Engineer: The surface our nanobody covers on the Stenotrophomonas fimbrial protein is mostly loops, with a few strand residues, and it mixes charged and hydrophobic side chains.

The target is: MNTAQSLLAMLLLGTAAQVQAQSNSASITVTGKVLPGTCTLTDVPVTLDEIDATDFKNGHENKLKSAVLNLSGCVGVTSVELTFDGTADPAQDGYWQNLAASNRAEGVAVTLMDGPTGIEALLKGSKKTVPINGGATGKLEMRAGYYRKSGTLLKAGEVSTSITVTAVYK

The starting nanobody is: QLQLVESGGGLVQAGGSLRLSCTASGSTSAMGWFRQGPGKEREFVAYIYWDEDDKYYADSVKGRFTISRDNAKNTLYLQMNSLKSEDTAVYYCAARSEDNLRRAVWGKGTRVTVSS

How do they meet?

Analyst: All structures and binding outcomes here come from computation, not experiment. Numbering is sequential along each chain, with no antibody scheme. Binder F44, Y47, R96, L101 and A104 line the target loop from T117 to A121. Binder Y49 and R96 reach target E61 on a strand, and binder D54 pairs with target K57. Each mutant is compared with the parent, the best design so far.

Engineer: What does E52A do? Binder E52 has no steady contact with the target.

Analyst: Computed binding goes down, and the mutant has no reliable bound position. The contacts don't explain why.

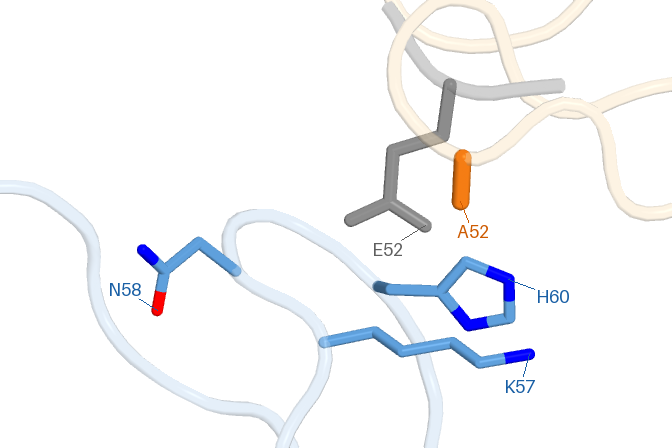
E52A near target K57, N58 and H60, with the old side chain gray, the new one orange and target residues blue. In every panel, a dashed line is a polar contact in that particular model; a bond that most other predictions lack is treated as absent in the text.

Engineer: What about Y49H+D51L+R96W+A104H? Y49 lies against target H60 and hydrogen-bonds to E61, while D51 grazes H60. R96 forms a salt bridge with target E61 and bonds to the I119 backbone, and A104 rests on target I119 and E120.

Analyst: Computed binding drops sharply, with no dependable pose. Replacing both partners of target E61 may be responsible, but the four mutations can't be separated.

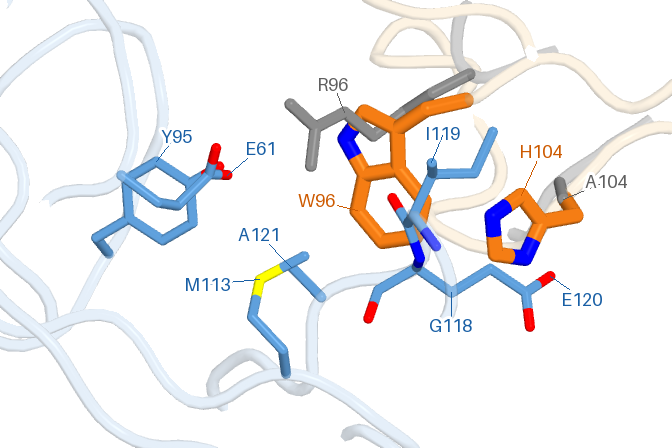
R96W and A104H overlaid on the parent's pose, near target E61, I119 and E120.

Engineer: And E52T, at the position with no steady partner?

Analyst: Computed binding is about level, so E52 stays. T52 settles against target K57 and H60, but added contact evidently need not bring a gain.

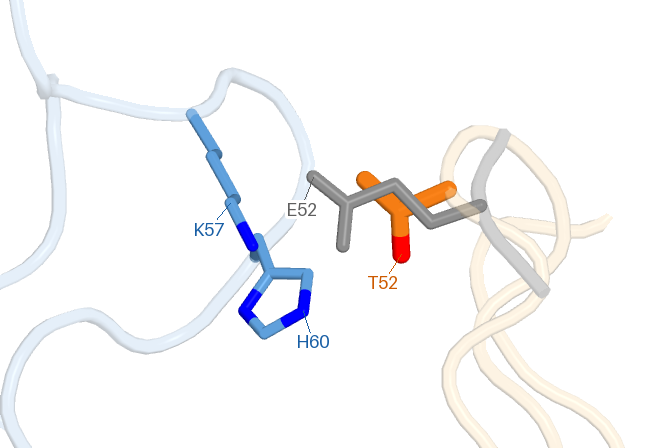
E52T beside target K57 and H60, with the parent overlaid on the new pose.

Engineer: What if E52K reverses that glutamate's charge?

Analyst: Down goes computed binding, and the placement becomes uncertain. Lysine might repel target K57, though that wouldn't explain why alanine also loses while threonine is tolerated.

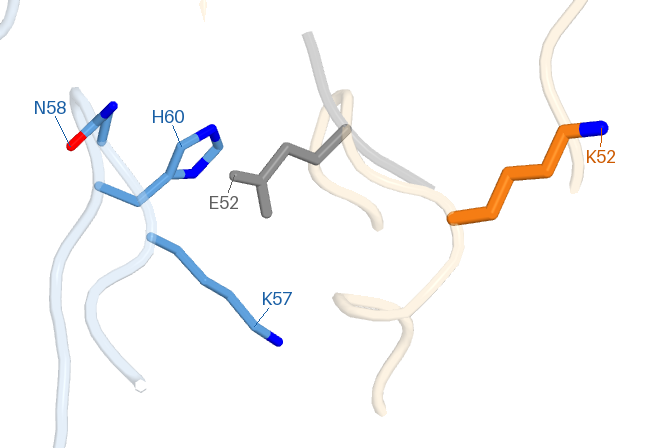
E52K overlaid on the parent's pose, near target K57, N58 and H60.

Engineer: How does Y49S+A94W+L101H+R102E fare? Y49 bonds to target E61, and A94 brushes target I119. L101 touches target D93 and Y95 and pairs backbones with A121, while R102 hydrogen-bonds to target S126 and the K124 backbone.

Analyst: It takes computed binding far down, and no convincing complex emerges. Tryptophan could crowd target I119, or the other mutations could disrupt existing contacts, but none can be singled out.

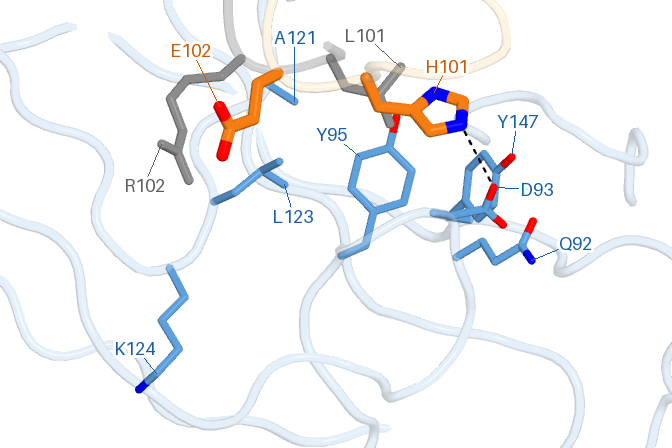
L101H and R102E near target D93, Y95, A121 and K124.

Engineer: And Y49H+D54I+R96M+R103H? Y49 and R96 hold target E61, D54 forms a salt bridge with target K57, and R103 skims target E120.

Analyst: Computed binding falls steeply, leaving no trustworthy pose. Isoleucine and methionine cannot form salt bridges, which plausibly contributes.

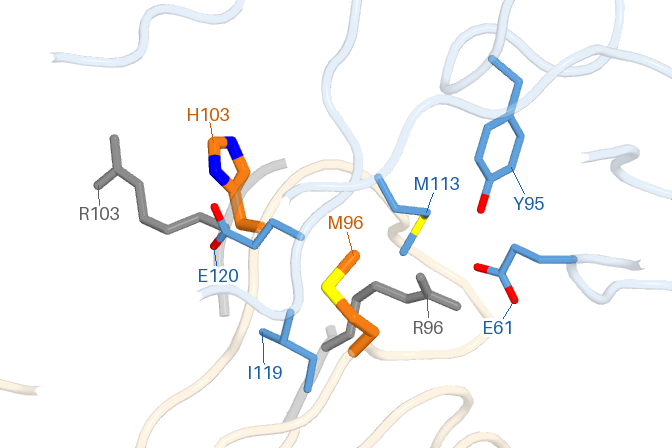
R96M and R103H near target E61, I119 and E120.

Engineer: What about A30I? Binder A30 only just reaches target I119.

Analyst: Computed binding goes up sharply, and this mutant becomes the parent. I30 sits against target I119, probably filling hydrophobic space that alanine leaves open. Elsewhere, binder R102 gains packing and a backbone hydrogen bond with target A121, while binder L101 leaves target Y95.

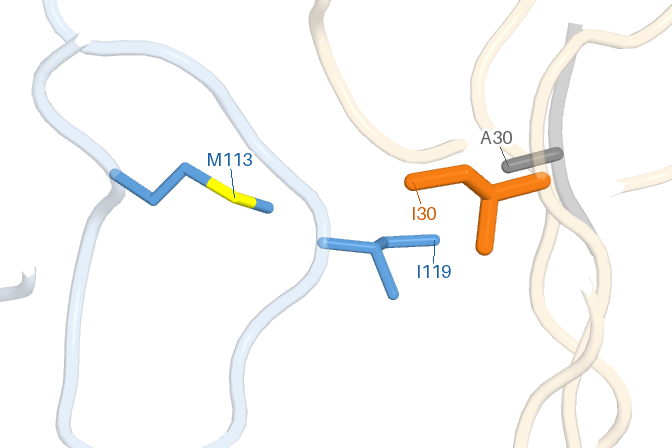
A30I beside target M113 and I119.

Engineer: On that parent, what does Y49T+D54Y+R96F+R103K do? Y49 and R96 engage target E61, D54 holds target K57 and now bonds to H60, and R103 grazes target E120.

Analyst: There is a large fall in computed binding, with no clear docking position. Phenylalanine could suit a hydrophobic neighbor, but it lacks arginine's charge and hydrogen-bond donors. That is one possible cause among four mutations.

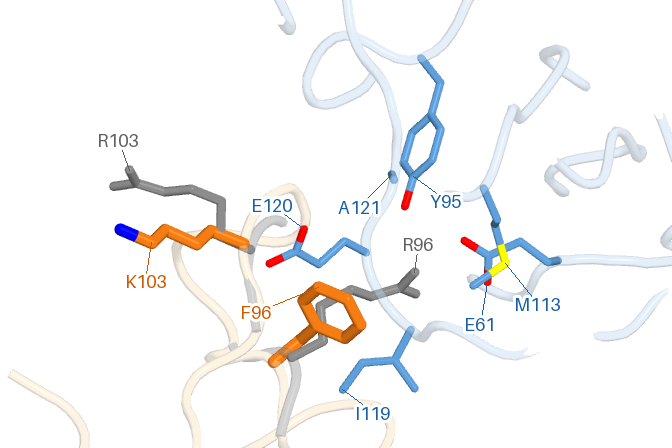
R96F and R103K overlaid on the parent's pose, near target E61, I119 and E120.

Engineer: And I30M, replacing the isoleucine that rests on target I119?

Analyst: Computed binding goes down a long way. M30 still touches target I119, but binder R102 loses its contacts with target A121, and binder L101 returns to target Y95. Hydrophobicity alone seems insufficient: branched isoleucine may fit better than either short alanine or flexible methionine.

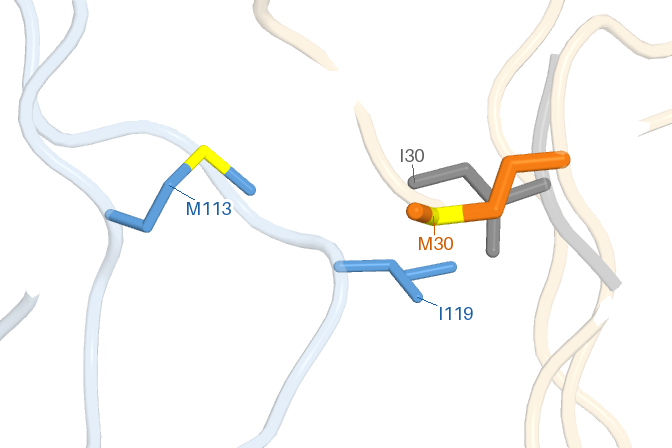
I30M beside target M113 and I119.

Engineer: What does Y49L do alone? The tyrosine lies on target H60 and E61 and hydrogen-bonds to the latter.

Analyst: It lowers computed binding. The pose shifts, L49 meets target L64 instead, and binder Y47 leaves target I119 for L64 and T117. Leucine has neither a ring nor a hydroxyl, so it probably cannot keep the original alignment.

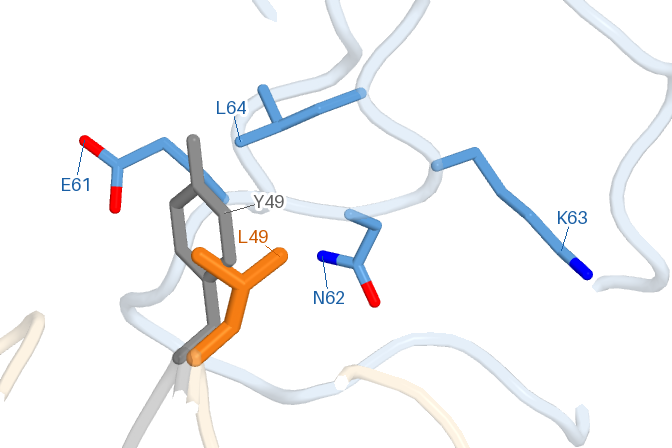
Y49L near target E61 and L64, with the parent overlaid on the new pose.

Engineer: And Y47L? In this parent, Y47 leans on target I119 and hydrogen-bonds to R143.

Analyst: Computed binding drops heavily. L47 keeps contact with target I119, but the binder moves, and its Y49 trades the bond to target E61 for one to R143. Tyrosine at 47 likely orients the binder by combining packing with a polar bond that leucine cannot make.

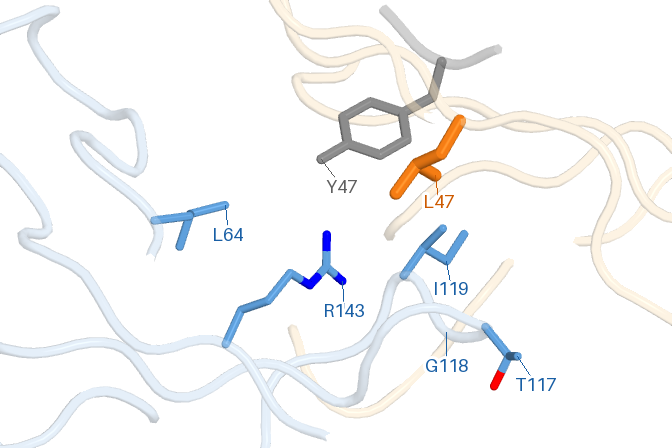
Y47L near target T117, I119 and R143.

Engineer: How about A104V? A104 touches target I119 and E120, with a backbone hydrogen bond to the latter.

Analyst: Computed binding hardly moves, and the parent stays. V104 touches the same pair without that bond, and binder R102 loses its hold on target A121. There seems to be room for valine, but no net benefit.

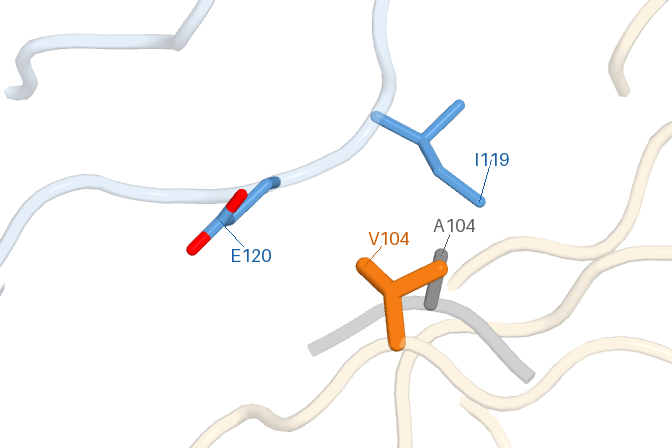
A104V beside target I119 and E120.

Engineer: What happens with Y49N, an amide in place of the ring on target H60 and E61?

Analyst: Computed binding goes far down. In a shifted pose, N49 merely brushes target E61 and L64, and binder Y47 comes off target I119. Asparagine can hydrogen-bond, but is probably too short to stand in for tyrosine.

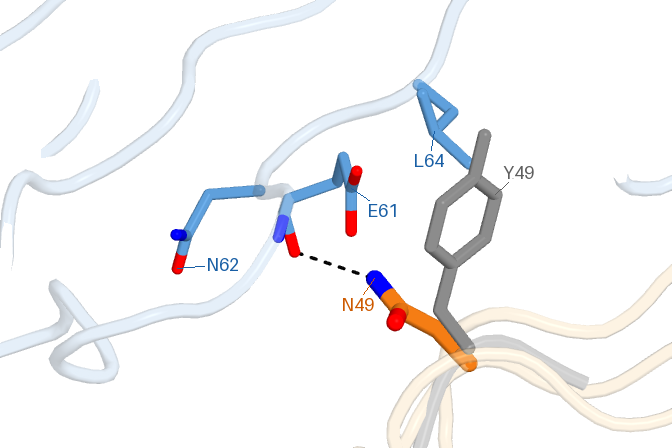
Y49N near target E61, N62 and L64, with the parent overlaid on the new pose.

Engineer: And N100R? Binder N100 makes only glancing contact with target D93 and L123.

Analyst: Computed binding is essentially unchanged, so N100 remains. R100 touches the same residues just as lightly and forms no salt bridge with target D93. A nearby opposite charge apparently isn't enough.

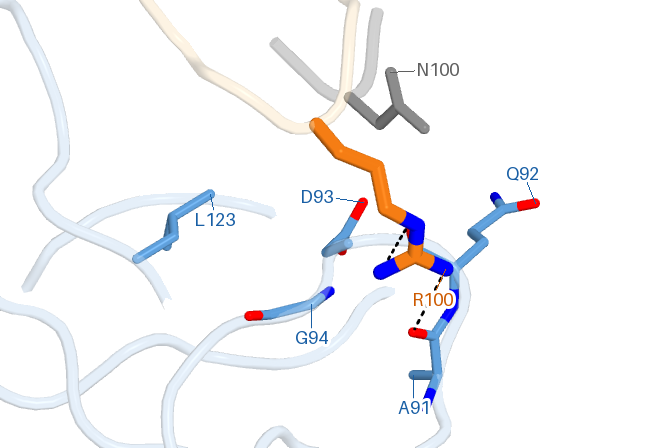
N100R near target Q92, D93 and L123.

Engineer: What about Y49R, putting a positive charge where tyrosine bonds to target E61?

Analyst: That sends computed binding sharply down, with no settled pose. Arginine could pair with glutamate in principle, but together with leucine and asparagine, it suggests that this site depends on tyrosine's shape and hydroxyl placement.

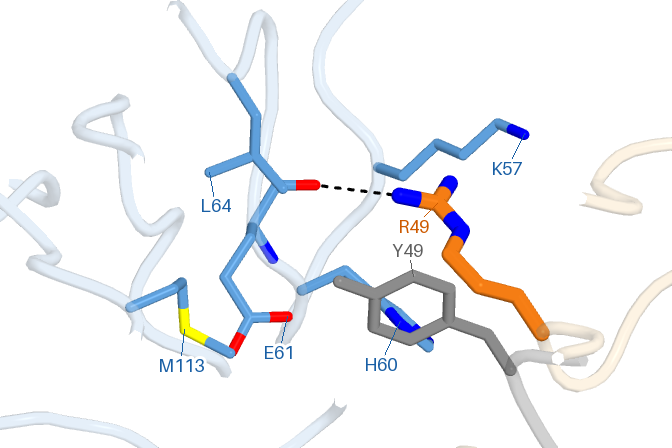
Y49R near target K57, H60 and E61.

Engineer: How does D54S fare? D54 lies against target K57, forming a salt bridge, and hydrogen-bonds to target H60.

Analyst: Computed binding goes up, making A30I+D54S the parent. S54 hydrogen-bonds to both target K57 and H60, while binder E52 loses the contact it has with them in the A30I parent. A small hydroxyl may fit here better than a carboxylate, which is costlier to pull out of water.

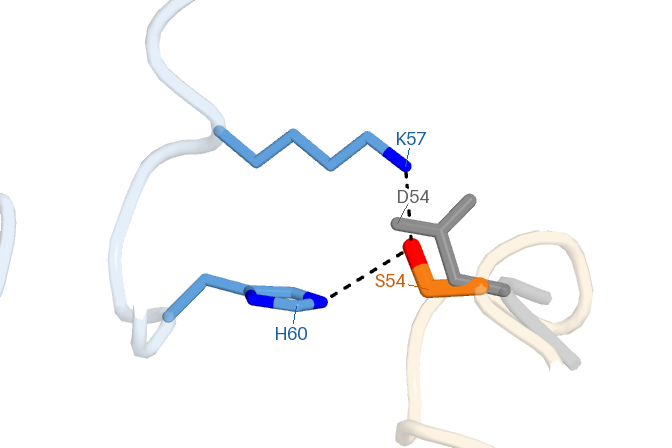
D54S beside target K57 and H60.

Engineer: And D51R+L101P+R102G+R103A? Here D51 grazes target K57 and H60, and L101 rests on target Y95 and pairs backbones with A121. R102 bonds to the target K124 backbone, and R103 skims target E120.

Analyst: Computed binding rises, and all four mutations are kept. P101 retains the backbone bond and nestles against target D93, Y95 and L123. R51 has no steady contact, G102 and A103 touch only lightly, and binder E52 regains target K57 and H60. Proline followed by glycine may favor a turn that seats this loop, but no single mutation can take the credit.

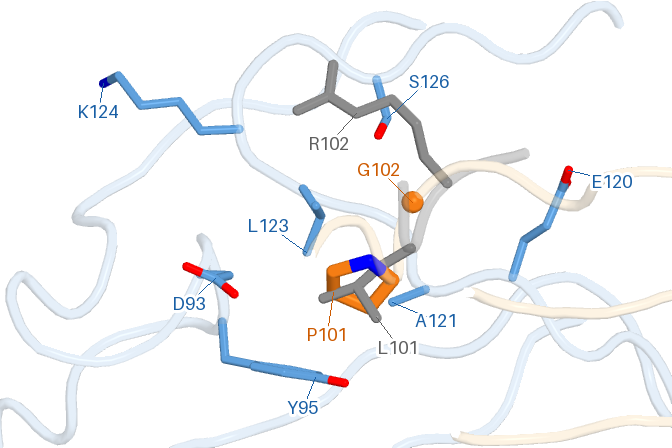
L101P and R102G near target D93, Y95, A121 and L123.

Engineer: Which design comes out best overall?

Analyst: It is A30I+D51R+D54S+L101P+R102G+R103A, with computed binding far above the start and a confidently predicted interface.

Its sequence is: QLQLVESGGGLVQAGGSLRLSCTASGSTSIMGWFRQGPGKEREFVAYIYWREDSKYYADSVKGRFTISRDNAKNTLYLQMNSLKSEDTAVYYCAARSEDNPGAAVWGKGTRVTVSS

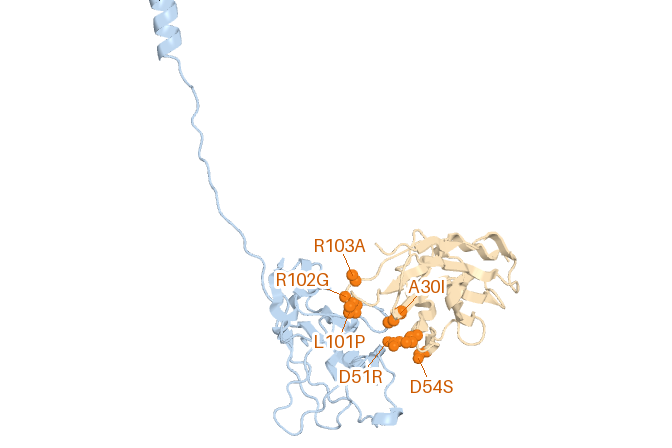
The final complex, with the target pale blue, the binder pale orange and side chains that differ from the start as orange spheres.

Engineer: So what does this target want from a binder?

Analyst: The predictions favor enclosing target I119 with binder I30, F34, Y47, R96 and A104, while binder F44 covers target T117. Isoleucine is the best of the residues tried at 30, and either alanine or valine suits 104.

Around that hydrophobic center, they favor well-placed polar groups: binder Y47 for target R143, binder Y49 and R96 for target E61, and a small serine at 54 for target K57 and H60. Binder P101 covers target D93, Y95 and L123 while bonding to the A121 backbone. The case for R96 and P101 rests only on contacts and combined mutations.

They argue against replacing binder Y47 or Y49, putting methionine at 30, putting alanine or lysine at 52, or changing both partners of target E61 at once.